A minibinder against a phage tail fiber protein

A lone phenylalanine, on a loop leading into a long helix, marked this site on a phage tail fiber protein. All structures and binding changes described here were computed by a model, and none was measured.

Target sequence: MALKLRTVKTYPLDGSTVDFNITFEYLARKFVSVTLSSKDRKELILNQDFRFTTKTQITTTRAWSSSDGYTMIEIRRYTSATDRLVDFSDGSILRAYDLNIAQVQTLHVAEEARDLTADTIGVNNDGNLDARGRRI

Starting binder sequence: SEEERERRRLFRELREAFEEQQRLIEELIKLFGSEELLEAKKYNQEIIEKIEAMDGLSIEEIKEMIEQFREAIRELREEIAEARQ

Computed backbone of the complex, before any changes:
């Protein structure tokens, strides 16, 4: 099972399929990125280009194909470490749920860093900071 | 009480697991240098500082969390080892 990416799933685009499964766990919908790819990449916009139809599935608003210029659809987890689901700064009493969420969010960021590096070996070292869609 | 002493021992063990995760995140930062990992380090450090103030966990929940967390640490070590190849 070496090198299976845990935070990314890709599917071929066939011109008719609009439903794509999410194979990884995520803490919030905003941490899921959907991108069409070939030589070029197109980031799809939630509630304009796709929606979540279940917790484990997204549906694009149209079918895409290589005639559109894209051969694959990528569903990837980008967990923001700065958009914390648990805020420790307000002095409230922490609960088990808070600790578990914060720990999982931290682990998700670590997993994504490993997978992103493994996935980007085919991309130039200096060209893709914005491909993650992150702002500081 | 004996229950309270066991609870405190288990919280110390859980905190040690978070401290080990901190060291693994630092190793991942050396390998990948990502800003998200730097923020994850800060987040994990805040957990370490707050962990003994936690309320609402039973002894059984703490034990389960410790087991789950140790498995996550083992996975992170494997990821680090693979990344260094």
């Amino acid at each position: 099972m070496a090198l299976k990416l845990r935070t990314v799933k890709t599917y071929p685009l066939d011109g008719s399929t609009v439903d794509f499964n999410i194979t990884f766990e995520y803490l919030a919908r905003k941490f899921v990125s959907v991108t069409l790819s070939s030589k070029d990449r197109k980031e799809l916009i939630l509630n304009q280009d796709f929606r979540f139809t279940t917790k484990t599935q997204i549906t694009t608003t149209r079918a895409w194909s290589s005639s559109d210029g894209y051969t694959m659809i990528e569903i990837r987890r980008y967990t923001s470490a700065t958009d914390r689901l648990v805020d420790f700064s307000d002095g409230s009493i922490l609960r088990a749920y808070d600790l578990n969420i914060a720990q999982v969010q931290t682990l998700h960021v670590a997993e994504e860093a490993r997978d992103l590096t493994a996935d980007t070996i085919g991309v130039n070292n200096d060209g893709n900071l914005d491909a993650r869609g992150r702002r500081i | 009480s004996e229950e309270e002493r066991e609870r405190r021992r288990l919280f110390r063990e859980l905190r040690e697991a978070f401290e080990e995760q901190q060291r693994l995140i630092e190793e991942l930062i050396k390998l990948f240098g990502s800003e998200e990992l730097l923020e994850a380090k800060k987040y994990n450090q805040e957990i370490i500082e707050k962990i003994e103030a936690m309320d609402g966990l039973s002894i059984e929940e703490i034990k389960e969390m410790i087991e789950q967390f140790r498995e996550a640490i083992r996975e992170l070590r494997e990821e680090i080892a693979e990344a260094r190849q």

The binder had 85 residues in three helices. Helix 2 covered that phenylalanine, target Phe88, while helices 1 and 3 lay along the target helix, and acidic side chains late in helix 3 met target Arg6 and Arg114. Each variant was made from the reference, the best design up to that point.

The first variant, p.Leu14Ile/p.Tyr43Thr/p.Ile47Leu/p.Leu57Arg, left predicted binding about the same and was set aside. In helix 2, threonine kept target Phe88 but gave up tyrosine's other contacts, including a hydrogen bond to the Val86 backbone, while binder Leu47 reached target Leu94 and Leu99. These changes may have offset each other. Binder Ile14 and Arg57 made little or no contact.

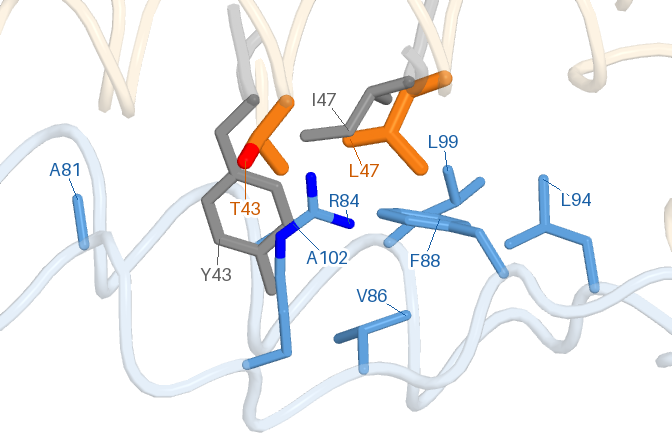
The p.Tyr43Thr/p.Ile47Leu swaps near target Val86, Phe88, Leu94 and Leu99, with old side chains gray, new ones orange and target residues blue. Dashes in these pictures mark polar contacts in a single prediction; some don't hold up in repeat predictions, and the text doesn't count them.

In helix 3, p.Ala72His was also neutral by the model. Histidine kept alanine's contact with target Leu107 and added a hydrogen bond to Gln103, perhaps only repaying the cost of taking a polar ring out of water.

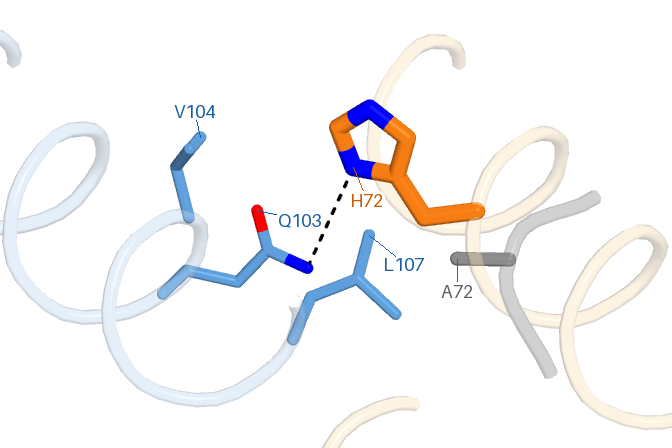
The p.Ala72His swap beside target Gln103 and Leu107.

With p.Ala40Met in helix 2, the binder was more likely to bind, by the model, and this became the reference. Alanine had reached only target Val109, whereas methionine also lay against Ala81, Gln105 and Thr106. Its long, flexible, nonpolar side chain probably filled space left empty between the target's loop and helix.

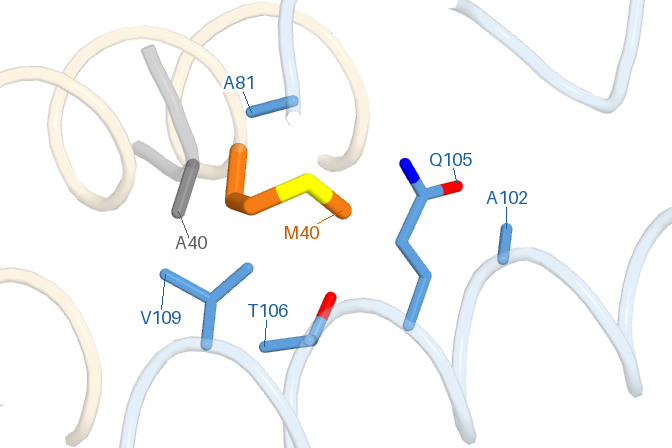
The p.Ala40Met swap among target Ala81, Gln105, Thr106 and Val109.

Further along helix 2, p.Lys50His made no real difference to the prediction. Lysine's hydrogen bond to the backbone of target Phe88 gave way to a glancing contact, suggesting that the bond had contributed little.

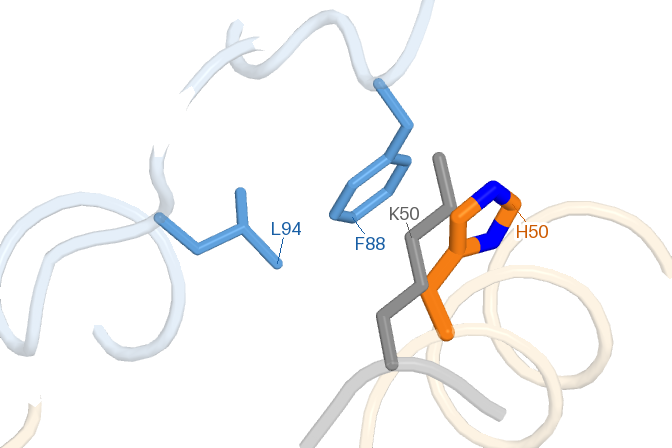
The p.Lys50His swap near target Phe88 and Leu94.

The helix 1 swap p.Phe32Gln brought a predicted loss. Phenylalanine had rested against target Ala113, Arg114 and Thr117. The variant could not be placed reliably, but a polar amide presumably suited the alanine methyl and arginine stem less well.

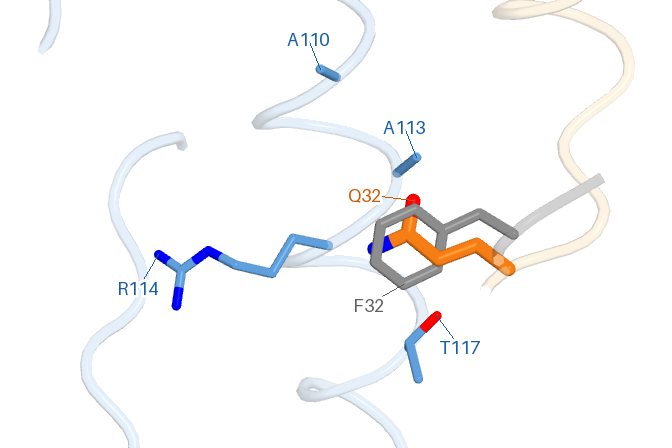
The p.Phe32Gln swap with target Ala113, Arg114 and Thr117.

Combining p.Phe32Trp/p.Glu75Arg/p.Leu76Ala/p.Glu79Asn gave a large predicted loss, with no trustworthy model of the complex. The swaps enlarged the ring facing target Ala113, reversed a charge near Glu111, trimmed a side chain covering Leu107 and removed the acid that paired with Arg6 and Arg114. Their effects could not be separated.

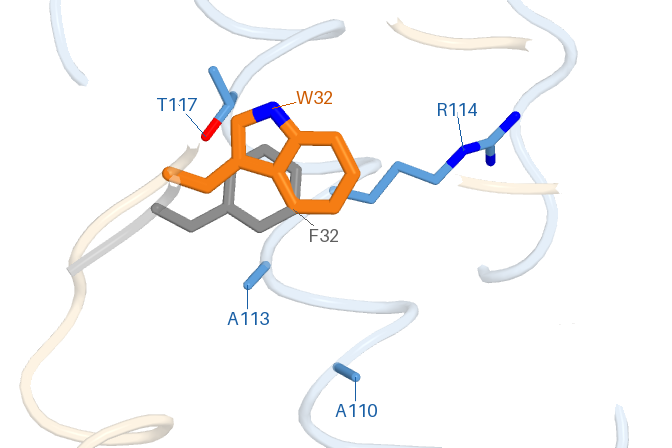
The p.Phe32Trp swap with target Ala113, Arg114 and Thr117.

The variant p.Met40Leu/p.Tyr43Phe/p.Glu79Arg/p.Glu82Arg was far less likely to bind, by the model, and its placement was uncertain. Helix 2 lost the methionine beside target Val109 and the hydroxyl suited to bonding with the Val86 backbone. In helix 3, arginines replaced the acidic partners of target Arg6 and Arg114, so repulsion was one plausible contributor.

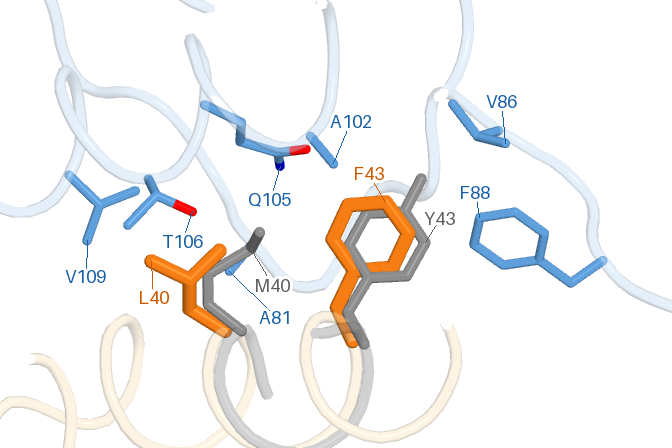
The p.Met40Leu/p.Tyr43Phe swaps near target Val86, Phe88 and Val109.

Predicted binding held steady with p.Gln68Ser. This helix 3 position merely grazed the target, at Asn100 with glutamine and Gln103 with serine, so there seemed little to lose.

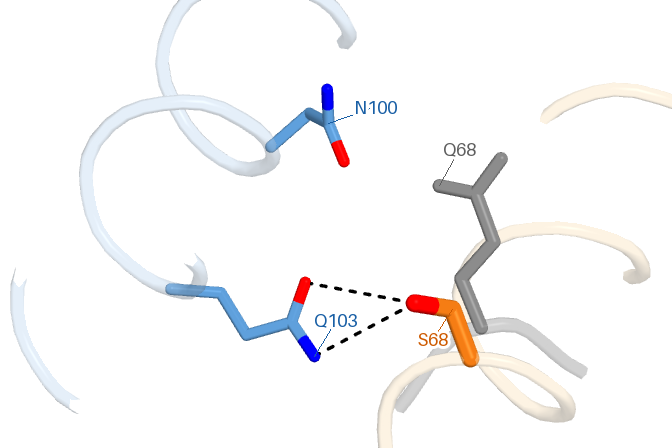
The p.Gln68Ser swap near target Asn100 and Gln103.

Near the end of helix 3, p.Glu82Asp produced neither a predicted gain nor a loss. The shorter acid kept the salt bridge to target Arg114 and added one to Arg6, with no evident benefit.

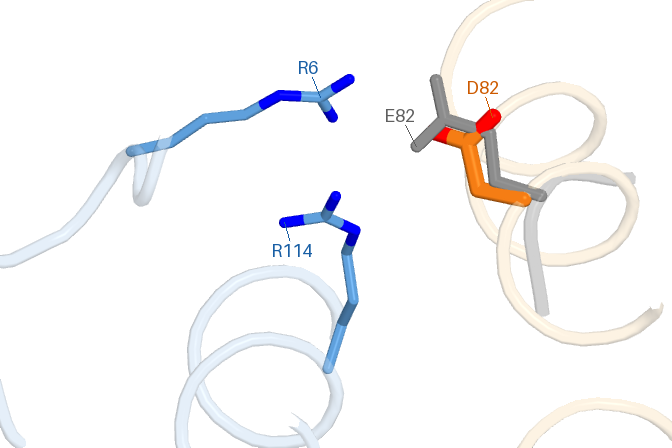
The p.Glu82Asp swap beside target Arg6 and Arg114.

The same shortening earlier in that helix, p.Glu75Asp, came out level in the model. Aspartate drew back from target Leu107 but also from the like charge of Glu111, possibly trading packing for reduced repulsion.

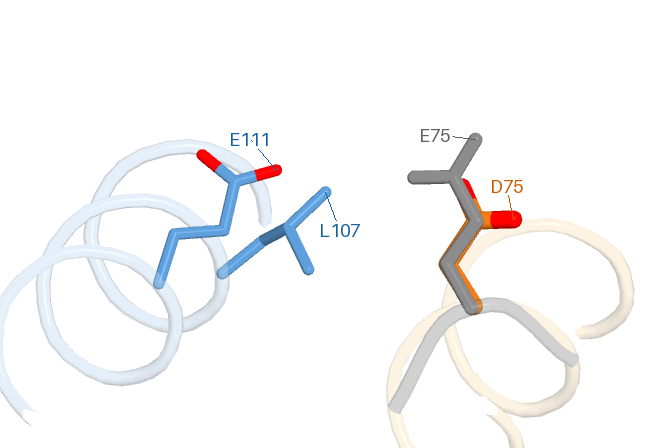
The p.Glu75Asp swap beside target Leu107 and Glu111.

For p.Met65Arg, early in helix 3, the prediction was again about unchanged. Arginine stayed against target Ala96 and exchanged methionine's nonpolar contact with Leu99 for a hydrogen bond to Asn100, apparently an even trade. The reference still carried only p.Ala40Met.

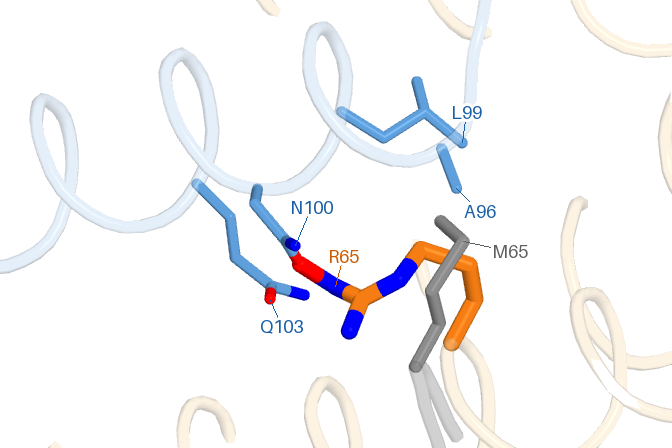
The p.Met65Arg swap among target Ala96, Leu99 and Asn100.

Adding a hydroxyl in helix 3 with p.Phe69Tyr gave a large predicted gain and a new reference. The ring moved from target Gln103 to Leu99. Elsewhere, binder Asn44 gained a hydrogen bond to target Thr106, binder Lys50 gained one to the target's Ser92 backbone, and binder Ile51 met target Leu94, although some other packing was lost. The hydroxyl had no bonding partner on the target, so the benefit probably came from a reseating of the interface.

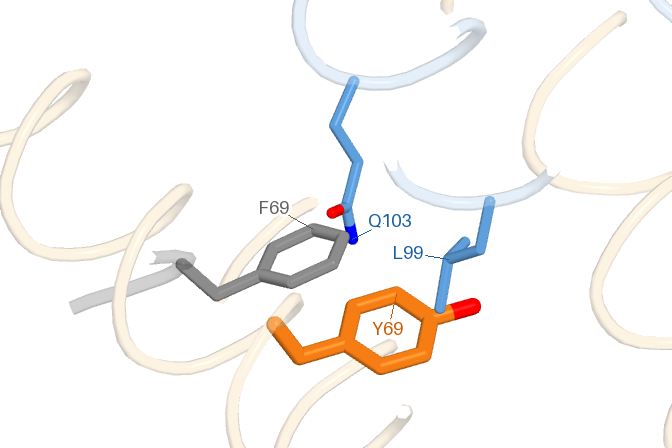
The p.Phe69Tyr swap beside target Leu99 and Gln103.

A large predicted loss followed p.Gln21Asn in helix 1. Both amides formed a hydrogen bond with target Gln103, and the contacts did not explain the drop. The shorter side chain may have made that bond only with poorer geometry.

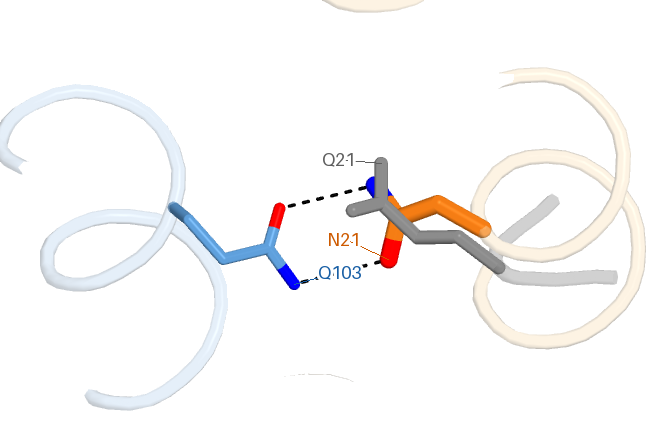
The p.Gln21Asn swap facing target Gln103.

With p.Gln21Ala/p.Ser34Glu/p.Glu64Asp/p.Tyr69Phe, the model found binding far less likely and gave no dependable arrangement. Binder Ser34, in a loop, and Glu64, in helix 3, had only brushed the target. Removing the amide that bonded to target Gln103 and reverting the tyrosine on Leu99 were likelier causes, given the single swaps at those positions.

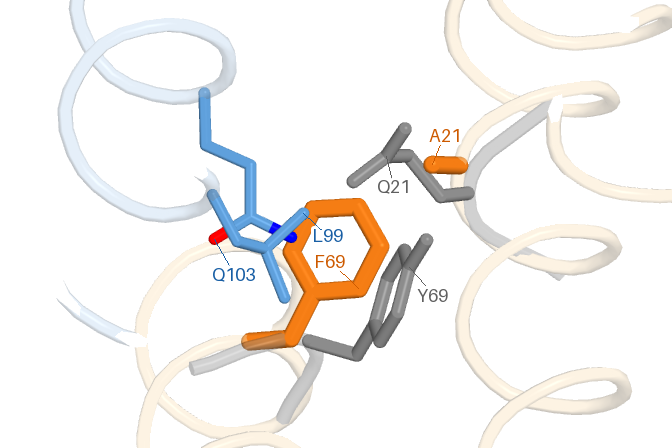
The p.Gln21Ala/p.Tyr69Phe swaps laid onto the reference pose, near target Leu99 and Gln103.

Early in helix 2, p.Leu37Trp caused a large predicted loss. Leucine had fitted against target Val109 and Ala110, whereas tryptophan lay on Thr106. Binder Tyr43 also left target Phe88, and binder Ile51 left target Leu94, as though the bulky indole had displaced the helix.

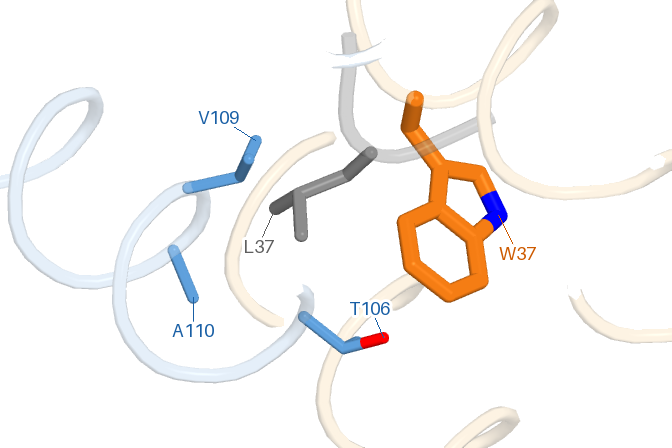
The p.Leu37Trp swap among target Thr106, Val109 and Ala110.

The variant p.Ile25Tyr/p.Glu64Arg/p.Tyr69Pro/p.Glu75Gln was less likely to bind, by the model. In helix 1, Tyr25 added hydrogen bonding to target Thr106, where isoleucine had simply packed, but binder Asn44 lost its bond there. Proline met target Gln103 instead of Leu99 and, lacking a backbone amide hydrogen, may have distorted helix 3. Binder Arg64 and Gln75 hardly reached the target. No swap could be blamed alone.

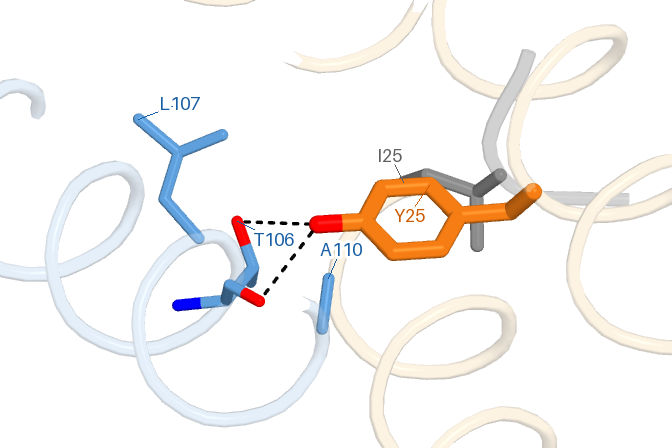
The p.Ile25Tyr swap near target Thr106, Leu107 and Ala110.

On its own, p.Tyr43Met in helix 2 gave a predicted loss. Methionine kept target Phe88 and Ala102 but lost Arg84 and the bond to the Val86 backbone, while binder Gln21 and Lys50 lost their hydrogen bonds too. Tyrosine may have helped seat the helix, though threonine had been tolerated earlier alongside other swaps.

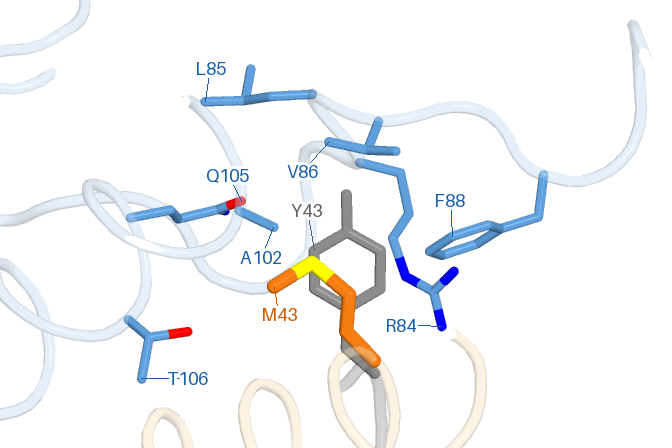
The p.Tyr43Met swap among target Arg84, Val86, Phe88 and Ala102.

In helix 3, p.Glu75Phe left the predicted likelihood of binding much as it was, and was not kept. The ring lay against target Glu111 as well as glutamate's partner Leu107, but this position seemed largely indifferent to side chain chemistry.

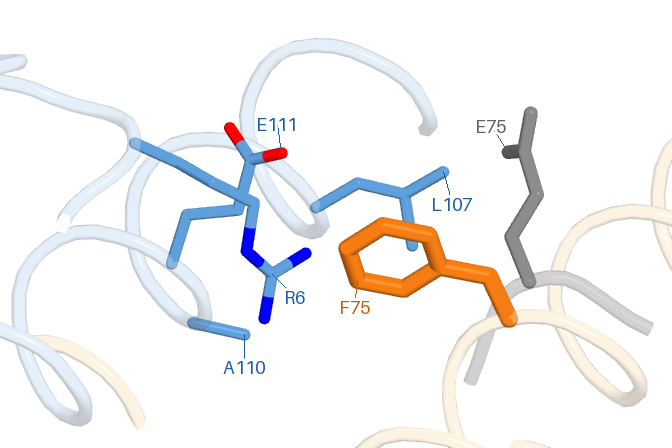
The p.Glu75Phe swap beside target Leu107 and Glu111.

The combination p.Phe11Met/p.Phe32Leu/p.Met54Gln/p.Glu82Leu yielded a predicted gain and became the reference. Binder position 11 had no steady contact before or after, and Leu32 preserved the nonpolar contact with target Ala113 and Arg114. In the binder's loop, Gln54 stayed against target Ile93 and Leu94 and added a hydrogen bond to the Leu94 backbone. Binder Leu82 gave up the salt bridges to target Arg6 and Arg114 but still leaned on the latter. The new hydrogen bond was a plausible source of the gain, but no variant isolated it.

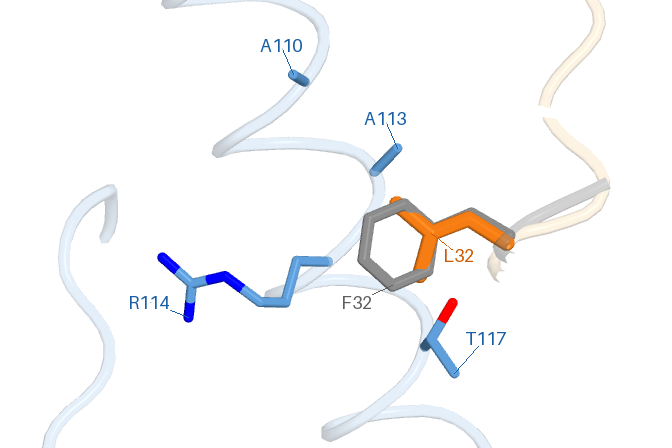
The p.Phe32Leu swap with target Ala113 and Arg114.

That variant was the best overall and, by the model, far more likely to bind than the start. It carried p.Phe11Met/p.Phe32Leu/p.Ala40Met/p.Met54Gln/p.Phe69Tyr/p.Glu82Leu, and its interface was predicted with confidence.

Final binder sequence: SEEERERRRLMRELREAFEEQQRLIEELIKLLGSEELLEMKKYNQEIIEKIEAQDGLSIEEIKEMIEQYREAIRELREEIALARQ

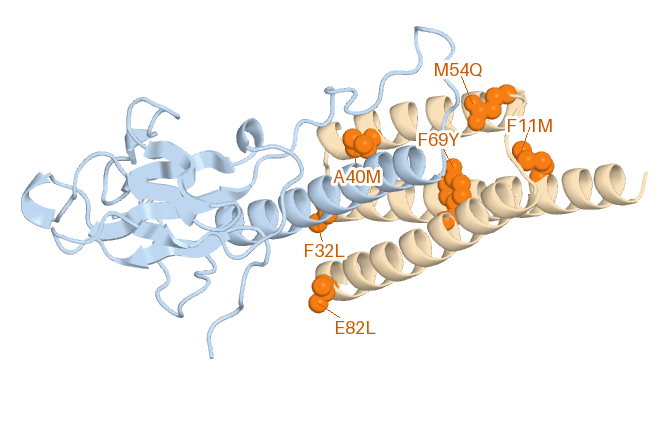
The final complex, with the target pale blue, the binder pale orange and side chains that differ from the start as orange spheres.

Against this target, the predictions favored well-sized nonpolar side chains along the long helix: binder Met40 between target Ala81 and Val109, binder Leu37 on target Val109 and Ala110, and leucine or phenylalanine at binder position 32 beside target Ala113. They preferred tyrosine at binder position 69, against target Leu99, and at 43, by the Phe88 loop, with the full reach of binder Gln21 toward target Gln103. An acid at binder position 79, facing target Arg6 and Arg114, and glutamine at 54 also looked useful, though only on the evidence of combined swaps. Binder positions 50, 65, 68, 72, 75 and 82 tolerated the single swaps tried. The predictions disfavored great bulk at 37, a polar amide at 32, shortening at 21 and methionine at 43, and, less certainly, proline at 69 and positive charges facing the target's arginines.